# A nanobody against the C-terminal strand of a DUF6741 protein

An arginine ends the chain of the target, a DUF6741 domain-containing protein from Agaricomycetes, and the starting nanobody was modelled against that residue and the strand leading up to it. All structures and outcomes here were predicted by computation, not measured, and real binding may differ.

Target sequence: MAMSSMSSSGSRRRRHSVVGPPPGVAFDMRSHHSGAAPMDPYRRQSSLVIKLKPKGAYRSGLTIGDAQANVRLSGNDAYSFRDLNADVRGRIAMKIRWAGYPSLTYDIPLDGYGDRVNLQTLARRTARAVVHFLQTNIIPIHWDSVEMLRLEEVSHGTWQPVLAVR

Starting nanobody (VHH, 118 residues): EVQLVESGGGLVQPGGSLRLSCAASGYTFYIFSMGWYRQAPGKGREFVAAISKSGSTNYADSVKGRFTISRDNSKNTVYLQMNSLRAEDTAVYYCAALVFRDGTLLYWGQGTQVTVSS

The predicted pose of the binder on its target:
Amino acid sequence: MAMSSMSSSGSRRRRHSVVGPPPGVAFDMRSHHSGAAPMDPYRRQSSLVIKLKPKGAYRSGLTIGDAQANVRLSGNDAYSFRDLNADVRGRIAMKIRWAGYPSLTYDIPLDGYGDRVNLQTLARRTARAVVHFLQTNIIPIHWDSVEMLRLEEVSHGTWQPVLAVR
Amino acid sequence: EVQLVESGGGLVQPGGSLRLSCAASGYTFYIFSMGWYRQAPGKGREFVAAISKSGSTNYADSVKGRFTISRDNSKNTVYLQMNSLRAEDTAVYYCAALVFRDGTLLYWGQGTQVTVSS
């Protein structure tokens, strides 16, 4: 059972995540700070961060186009299914959020050899989810200007891409 | 460290115009698309406009034809020209670099208030 991001997978019916959280609640709970917000210096991460770095690149960051073109990644085999907290069927949840729009969550099957994740495949499937997310929310940013900087686990088995527009 | 400082907000009559400015520091200005978001009282932030480093622009449907985003690379500054203002444009306007993490922006300013009232 391989799931491609844009194709009709066997489990696409689950639309519970299409509506996302209530508008504005997560953003408006507090006063905003001027200028740049510093990173939280006490960041207790019980979760792994997955860098998306093309092989030979100076810095992390993988364009949606390069991900779909299956560009080779540094550390392609560095992670296990257990590292990503995959469920019993070898799947993780990929939650995509964009300020001002409802979130969507995608079930992403992991591929690999002997419980090692093929990161290129994960990145490609995540890229397809990002394209679907942008199109479904009618976000006025073309996917070819979007880059995935890294994947971050936000709860057990639920991951999010950090997305930049170039 | 990235700093974004908005200015140019104020009180204006319906049908009026304002020009917002965003002074950007650091290397963010040259790498990422820059944009404007706004937040009305009791509501979430909504996208307004974005401009890429090459000058390509995108707008929310609610502002197309009335608002124009531009940039001046020599001054590291992004502008939002707002024409034909309406009461529903009343909001705090935030300049941002378009980098999204966990449902929020990594780099954005403190905001400038725009109030459209008769």

Residues are numbered sequentially along each chain, not by an antibody scheme. Each round made one change to the best design so far and was judged against it.

## CDR contacts along the target's terminal strand

Round 1 made Ser52Asn in CDR2, where the serine only grazed target Arg166. The change was predicted neither to help nor to hurt binding, and was not kept. The pose shifted, but asparagine made the same marginal contact.

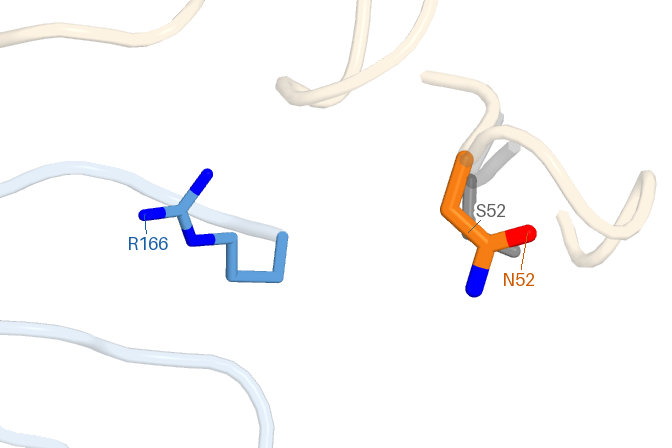
Ser52Asn near target Arg166, with the old side chain in gray, the new one in orange and the target's residues in blue. Only one of the repeated predictions is pictured each time, with dashes for its possible hydrogen bonds; only those that persist from model to model count as bonds in the text.

Round 2, Leu98Phe, replaced a CDR3 leucine that lay against target Val165 and shared a backbone hydrogen bond with it. With phenylalanine in place, predicted binding fell sharply. No reliable pose emerged, perhaps because the ring was too bulky for a space that fitted leucine.

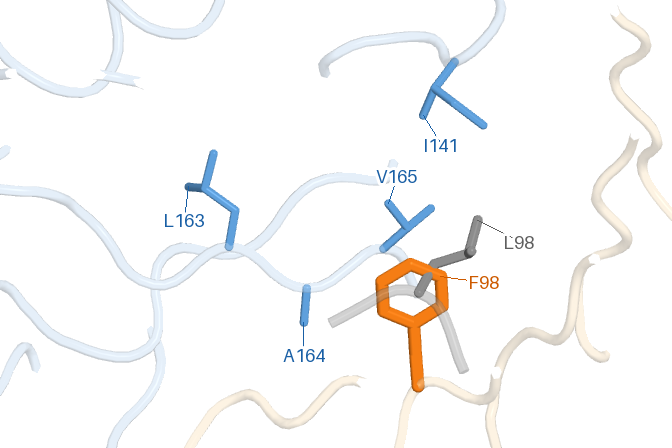
Leu98Phe laid onto the earlier pose, with target Ile141, Leu163, Ala164 and Val165.

Round 3 introduced Ile31Ala in CDR1, where the isoleucine scarcely reached target Arg166. The computed verdict was essentially no change, so isoleucine stayed. In a shifted pose, alanine formed a backbone hydrogen bond to that arginine, apparently for little net benefit.

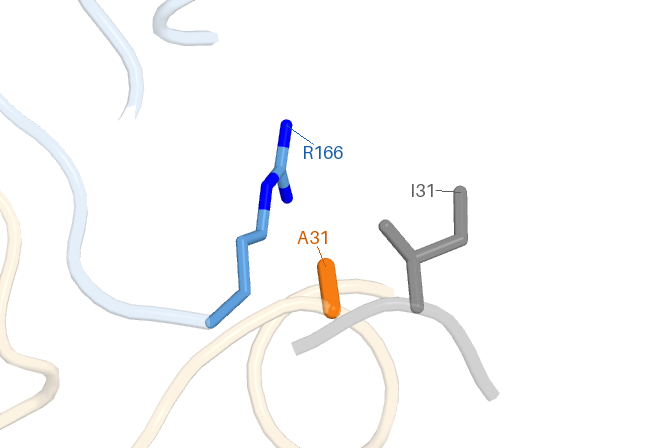
Ile31Ala beside target Arg166.

Round 4, Arg101Tyr, removed a CDR3 arginine that formed a salt bridge with target Glu152 and rested on it and Val162, close to the target's like-charged Arg150. Grafting in tyrosine loosened the modelled grip. The variant could not be placed with confidence. The salt bridge was probably worth more than any relief from repulsion.

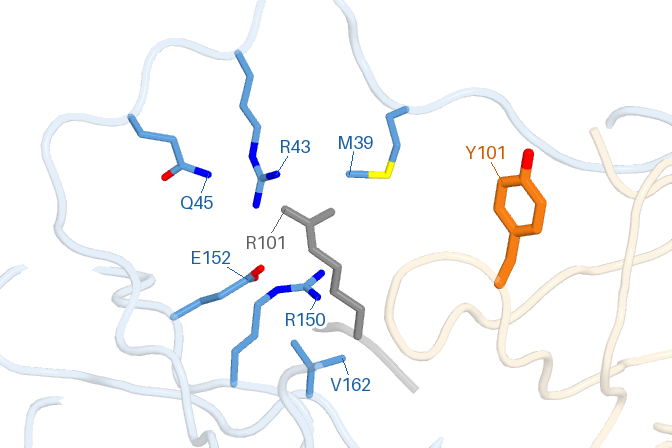
Arg101Tyr laid onto the earlier pose, with target residues including Arg150, Glu152 and Val162.

Round 5 made Ser33Ile in CDR1. The serine sat against target Val165, paired with its backbone and also hydrogen-bonded to the backbone of target Arg166. With this change, expected affinity dropped steeply. No dependable pose remained. A branched side chain without a hydroxyl plausibly could not sit so close to the target's main chain.

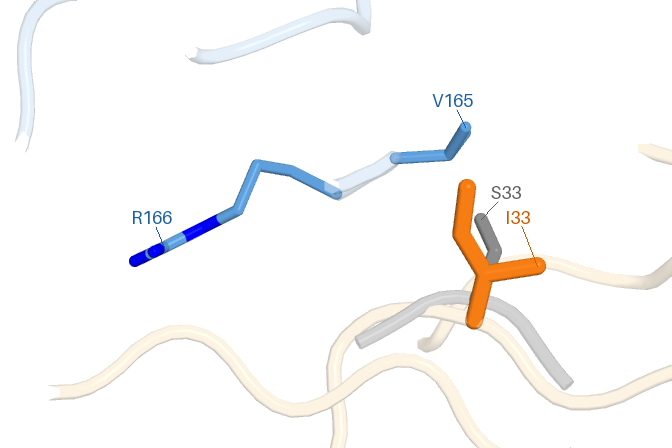
Ser33Ile laid onto the earlier pose, with target Val165 and Arg166.

## Small residues in the CDR loops

Round 6 evaluated Ser54Gly at a CDR2 position with no lasting target contact. It neither helped nor hurt predicted binding and was set aside. The pose moved, but glycine found no steady partner either.

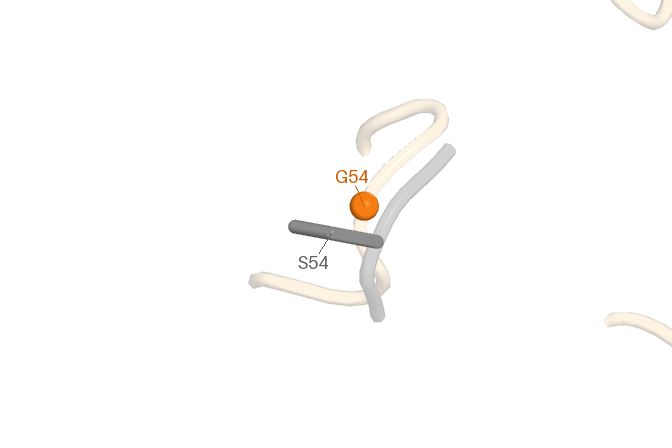
Ser54Gly, with no target residue near enough to be drawn.

Round 7, Gly103Asn, added a side chain to a CDR3 glycine that brushed target Phe27, Arg97 and Ala99. With asparagine there, computed binding fell a long way. The pose became uncertain, suggesting that the loop needed either glycine's small size or its unusual backbone freedom.

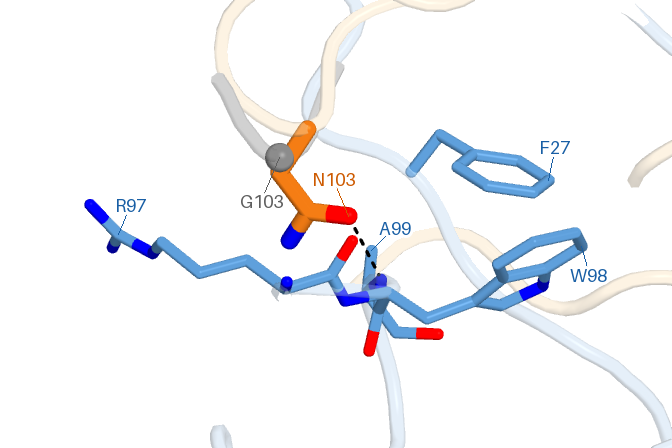
Gly103Asn with target Phe27, Arg97, Trp98 and Ala99.

Round 8 introduced Ser33Tyr at the serine hydrogen-bonded to target Val165 and Arg166. The predicted verdict was severe impairment. There was no trustworthy pose. Tyrosine retained a hydroxyl, but on a ring that was probably far too large.

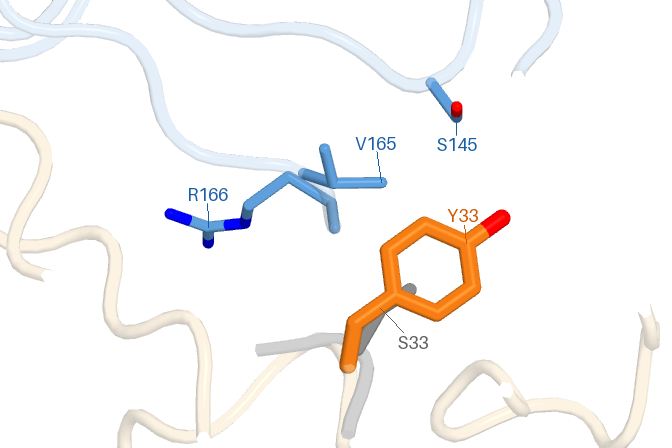
Ser33Tyr laid onto the earlier pose, with target Ser145, Val165 and Arg166.

## CDR3 and CDR1 around target Ala164 and Val165

Round 9, Leu98Gln, returned to the leucine resting on target Val165. Putting glutamine there greatly loosened the predicted grip. The complex had no well-defined arrangement. With both an aromatic and a polar replacement disfavored, the site seemed to need leucine's shape as well as its hydrophobicity.

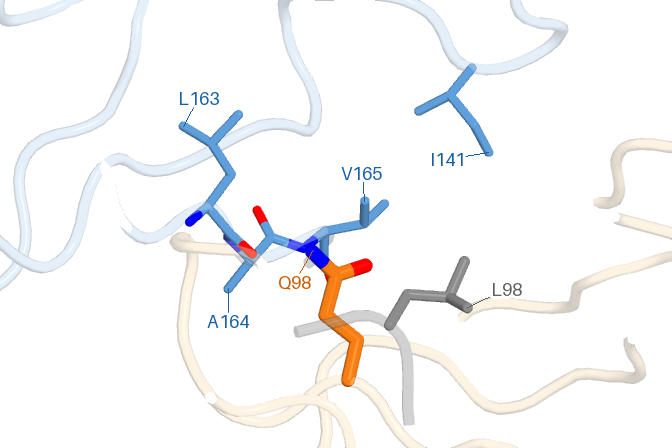
Leu98Gln laid onto the earlier pose, with target Ile141, Leu163, Ala164 and Val165.

Round 10 made Gly103Asp at the glycine skimming target Phe27, Arg97 and Ala99. Modelled affinity slipped badly. No convincing pose formed, although the nearby target arginine offered an opposite charge. As with asparagine, crowding or backbone strain was the likely cause.

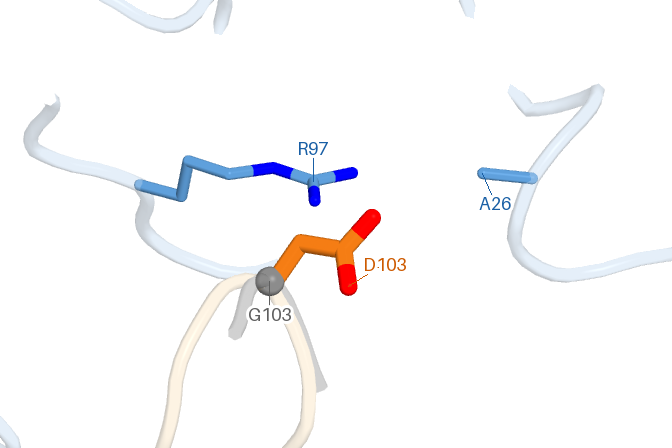
Gly103Asp laid onto the earlier pose, with target Ala26 and Arg97.

Round 11 evaluated Ser33Phe, again at the serine held against target Val165 and Arg166. It hurt predicted binding severely. Like isoleucine and tyrosine, phenylalanine left the pose unresolved, which pointed to a lack of room.

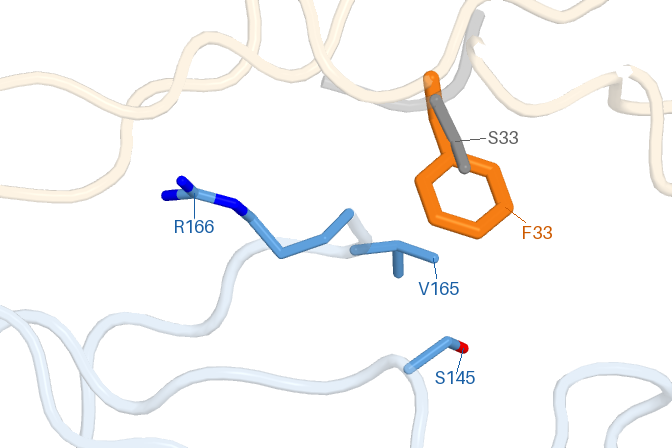
Ser33Phe laid onto the earlier pose, with target Ser145, Val165 and Arg166.

Round 12, Val99Gly, removed the CDR3 side chain that leaned on target Ala164. With glycine in place, expected binding fell steeply. The nanobody could not be reliably positioned. Glycine probably both lost the packing and slackened a stretch whose neighbors paired with the target's backbone.

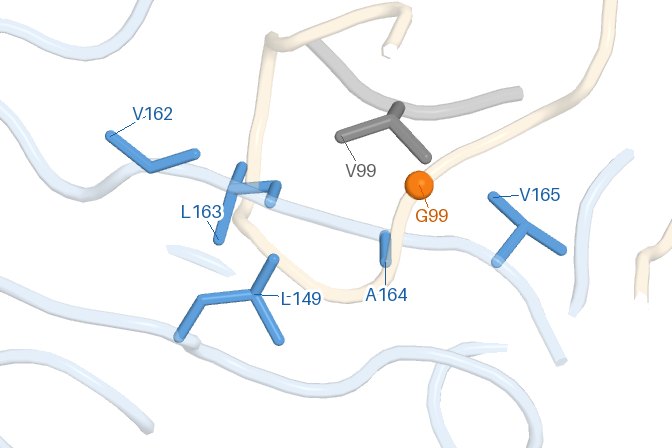
Val99Gly laid onto the earlier pose, with target Leu149 and Val162 through Val165.

Round 13 introduced Val99Pro at the same contact with target Ala164. The computed verdict was a large impairment. Again no clear pose emerged. Proline is nonpolar, but its ring restricts the backbone and may have distorted the extended shape that valine favors.

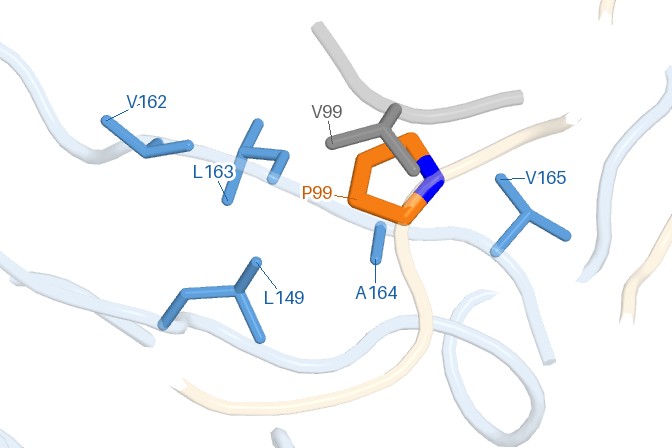
Val99Pro laid onto the earlier pose, with target Leu149 and Val162 through Val165.

Round 14, Phe32Trp, enlarged a CDR1 ring that also rested on target Ala164. Grafting in tryptophan greatly improved the predicted grip, and the variant replaced the starting nanobody as the best design so far. In a shifted pose, tryptophan kept that contact, reached target Leu149 and hydrogen-bonded to target Glu147, while binder Ile31 settled against target Arg59. The indole likely suited this mixed patch because it offered a broader nonpolar face and an NH donor that phenylalanine lacks.

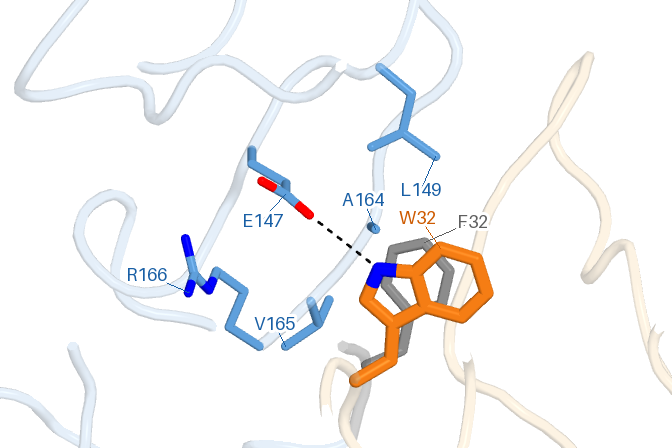
Phe32Trp with the old binder laid onto the new pose, showing target residues including Glu147, Leu149 and Ala164.

## The charged rim and the contact with target Trp98

Round 15 made Ile31Thr on the Trp32 design, where the isoleucine lay against target Arg59. Predicted affinity was roughly preserved, and the change was not adopted. The pose shifted, threonine only lightly touched target Arg59, Glu147 and Arg166, and binder Leu105 came off target Phe27. The lost packing apparently mattered little.

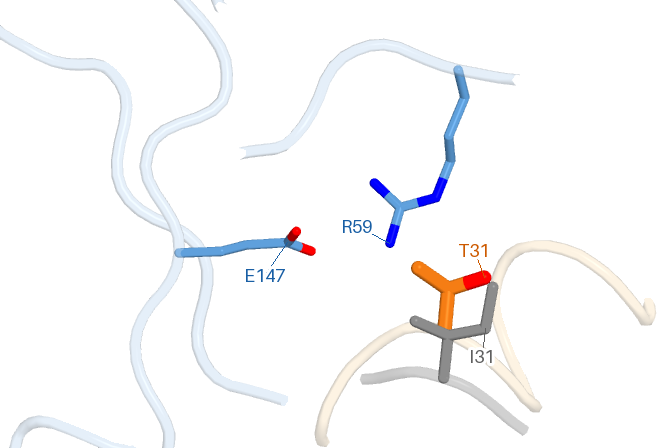
Ile31Thr with the old binder laid onto the new pose, showing target Arg59 and Glu147.

Round 16 evaluated Arg101His at the arginine that bridged to target Glu152 and touched Val162. It hurt modelled binding, so arginine stayed. Histidine still met target Val162 but offered Glu152 a hydrogen bond in place of the salt bridge. As the pose moved, binder Ile31 and Leu105 lost their packing on target Arg59 and Phe27, respectively. Together with the tyrosine result, this suggested that the positive charge mattered.

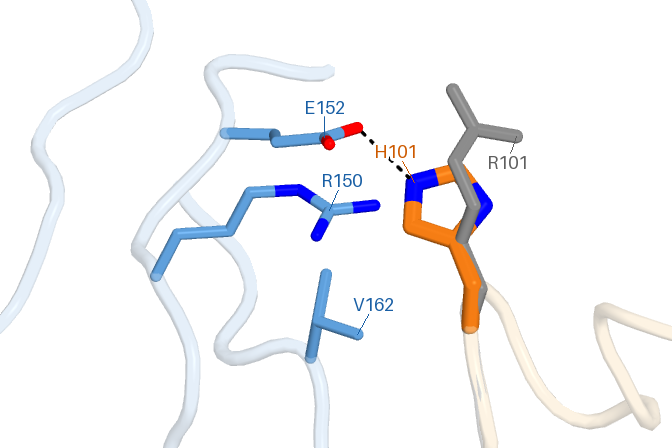
Arg101His with target Arg150, Glu152 and Val162.

Round 17, Lys53Glu, reversed the charge of a CDR2 lysine that lay against the similarly positive target Arg166. With glutamate in place, predicted binding rose, and the change was carried forward alongside Trp32. Glutamate kept the packing and formed a salt bridge, so the gain probably came from turning repulsion into attraction. In the adjusted pose, binder Ile31 also met target Arg166, while binder Leu105 left target Phe27.

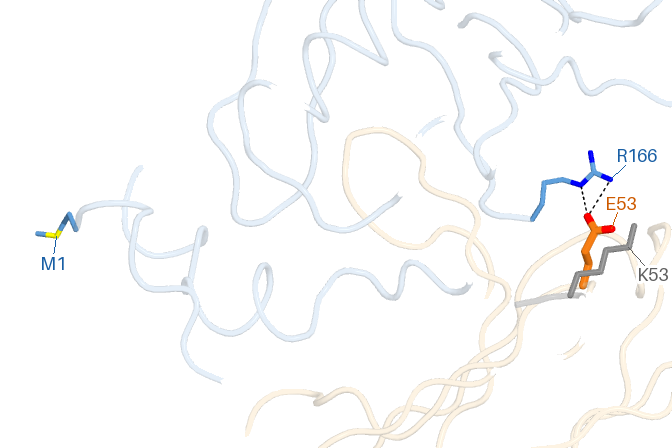
Lys53Glu with target Met1 and Arg166.

Round 18 introduced Phe100Ile in CDR3, where the phenylalanine contacted target Trp98 and Val165 and paired with the backbone of target Leu163. The computed verdict was improvement, and the change was kept. Isoleucine gave up the Val165 contact but held the others, and the pose shifted so that binder Asp102 regained a backbone hydrogen bond to target Arg97 seen in the starting design. A smaller, strand-favoring side chain may have seated the loop better, though the contacts alone did not settle the reason.

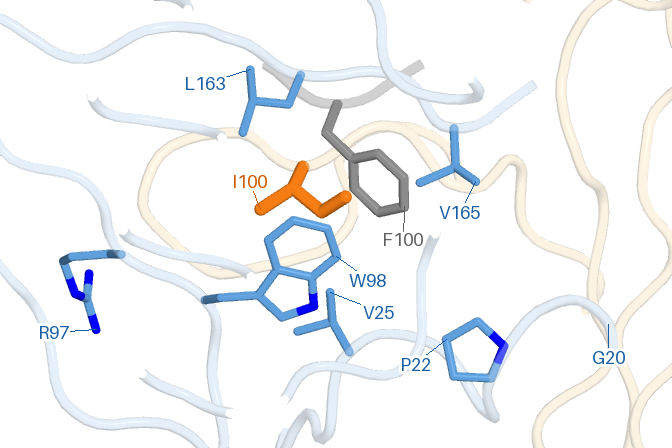
Phe100Ile with target residues including Arg97, Trp98, Leu163 and Val165.

## The whole interface

The best design overall was Phe32Trp/Lys53Glu/Phe100Ile. It was predicted to bind far better than the starting nanobody, with a confidently modelled interface.

Final sequence: EVQLVESGGGLVQPGGSLRLSCAASGYTFYIWSMGWYRQAPGKGREFVAAISESGSTNYADSVKGRFTISRDNSKNTVYLQMNSLRAEDTAVYYCAALVIRDGTLLYWGQGTQVTVSS

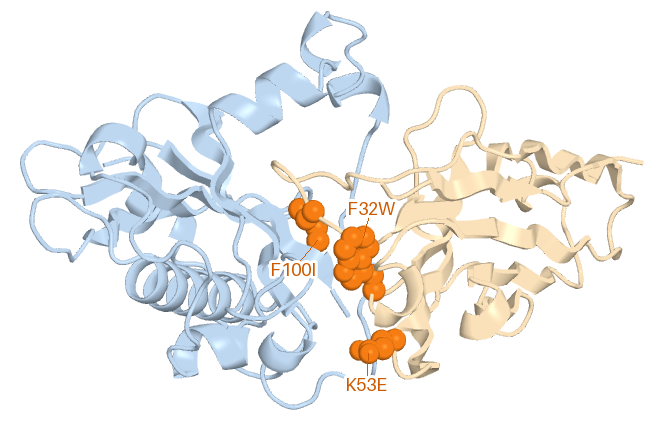
The final complex, with the target in pale blue, the binder in pale orange and the side chains that differ from the start as orange spheres.

The modelled interface rested on backbone pairing: binder Ser33 and Leu98 with target Val165, Ile100 with target Leu163, Glu53 with target Arg166, and Gly103 with target Ala99. Binder Asp102 added a salt bridge to target Arg97 and a hydrogen bond to target Gln160, and binder Arg45, Asn58, Thr104, Leu105 and Trp108 lay against the target between Pro21 and His32. These additional positions were never varied.

Along the target's terminal strand, the predictions favored a binder with a small serine at 33, aliphatic leucine, valine and isoleucine at 98 to 100, and tryptophan at 32 to combine packing with a hydrogen bond. Around the strand they favored glycine at 103 and complementary charges, with glutamate at 53 facing target Arg166 and arginine at 101 facing target Glu152. Binder positions 31, 52 and 54 were indifferent to the changes tried. The predictions argued against bulk at 33, an aromatic or polar residue at 98, glycine or proline at 99, a side chain at 103, a positive charge at 53 and the loss of one at 101.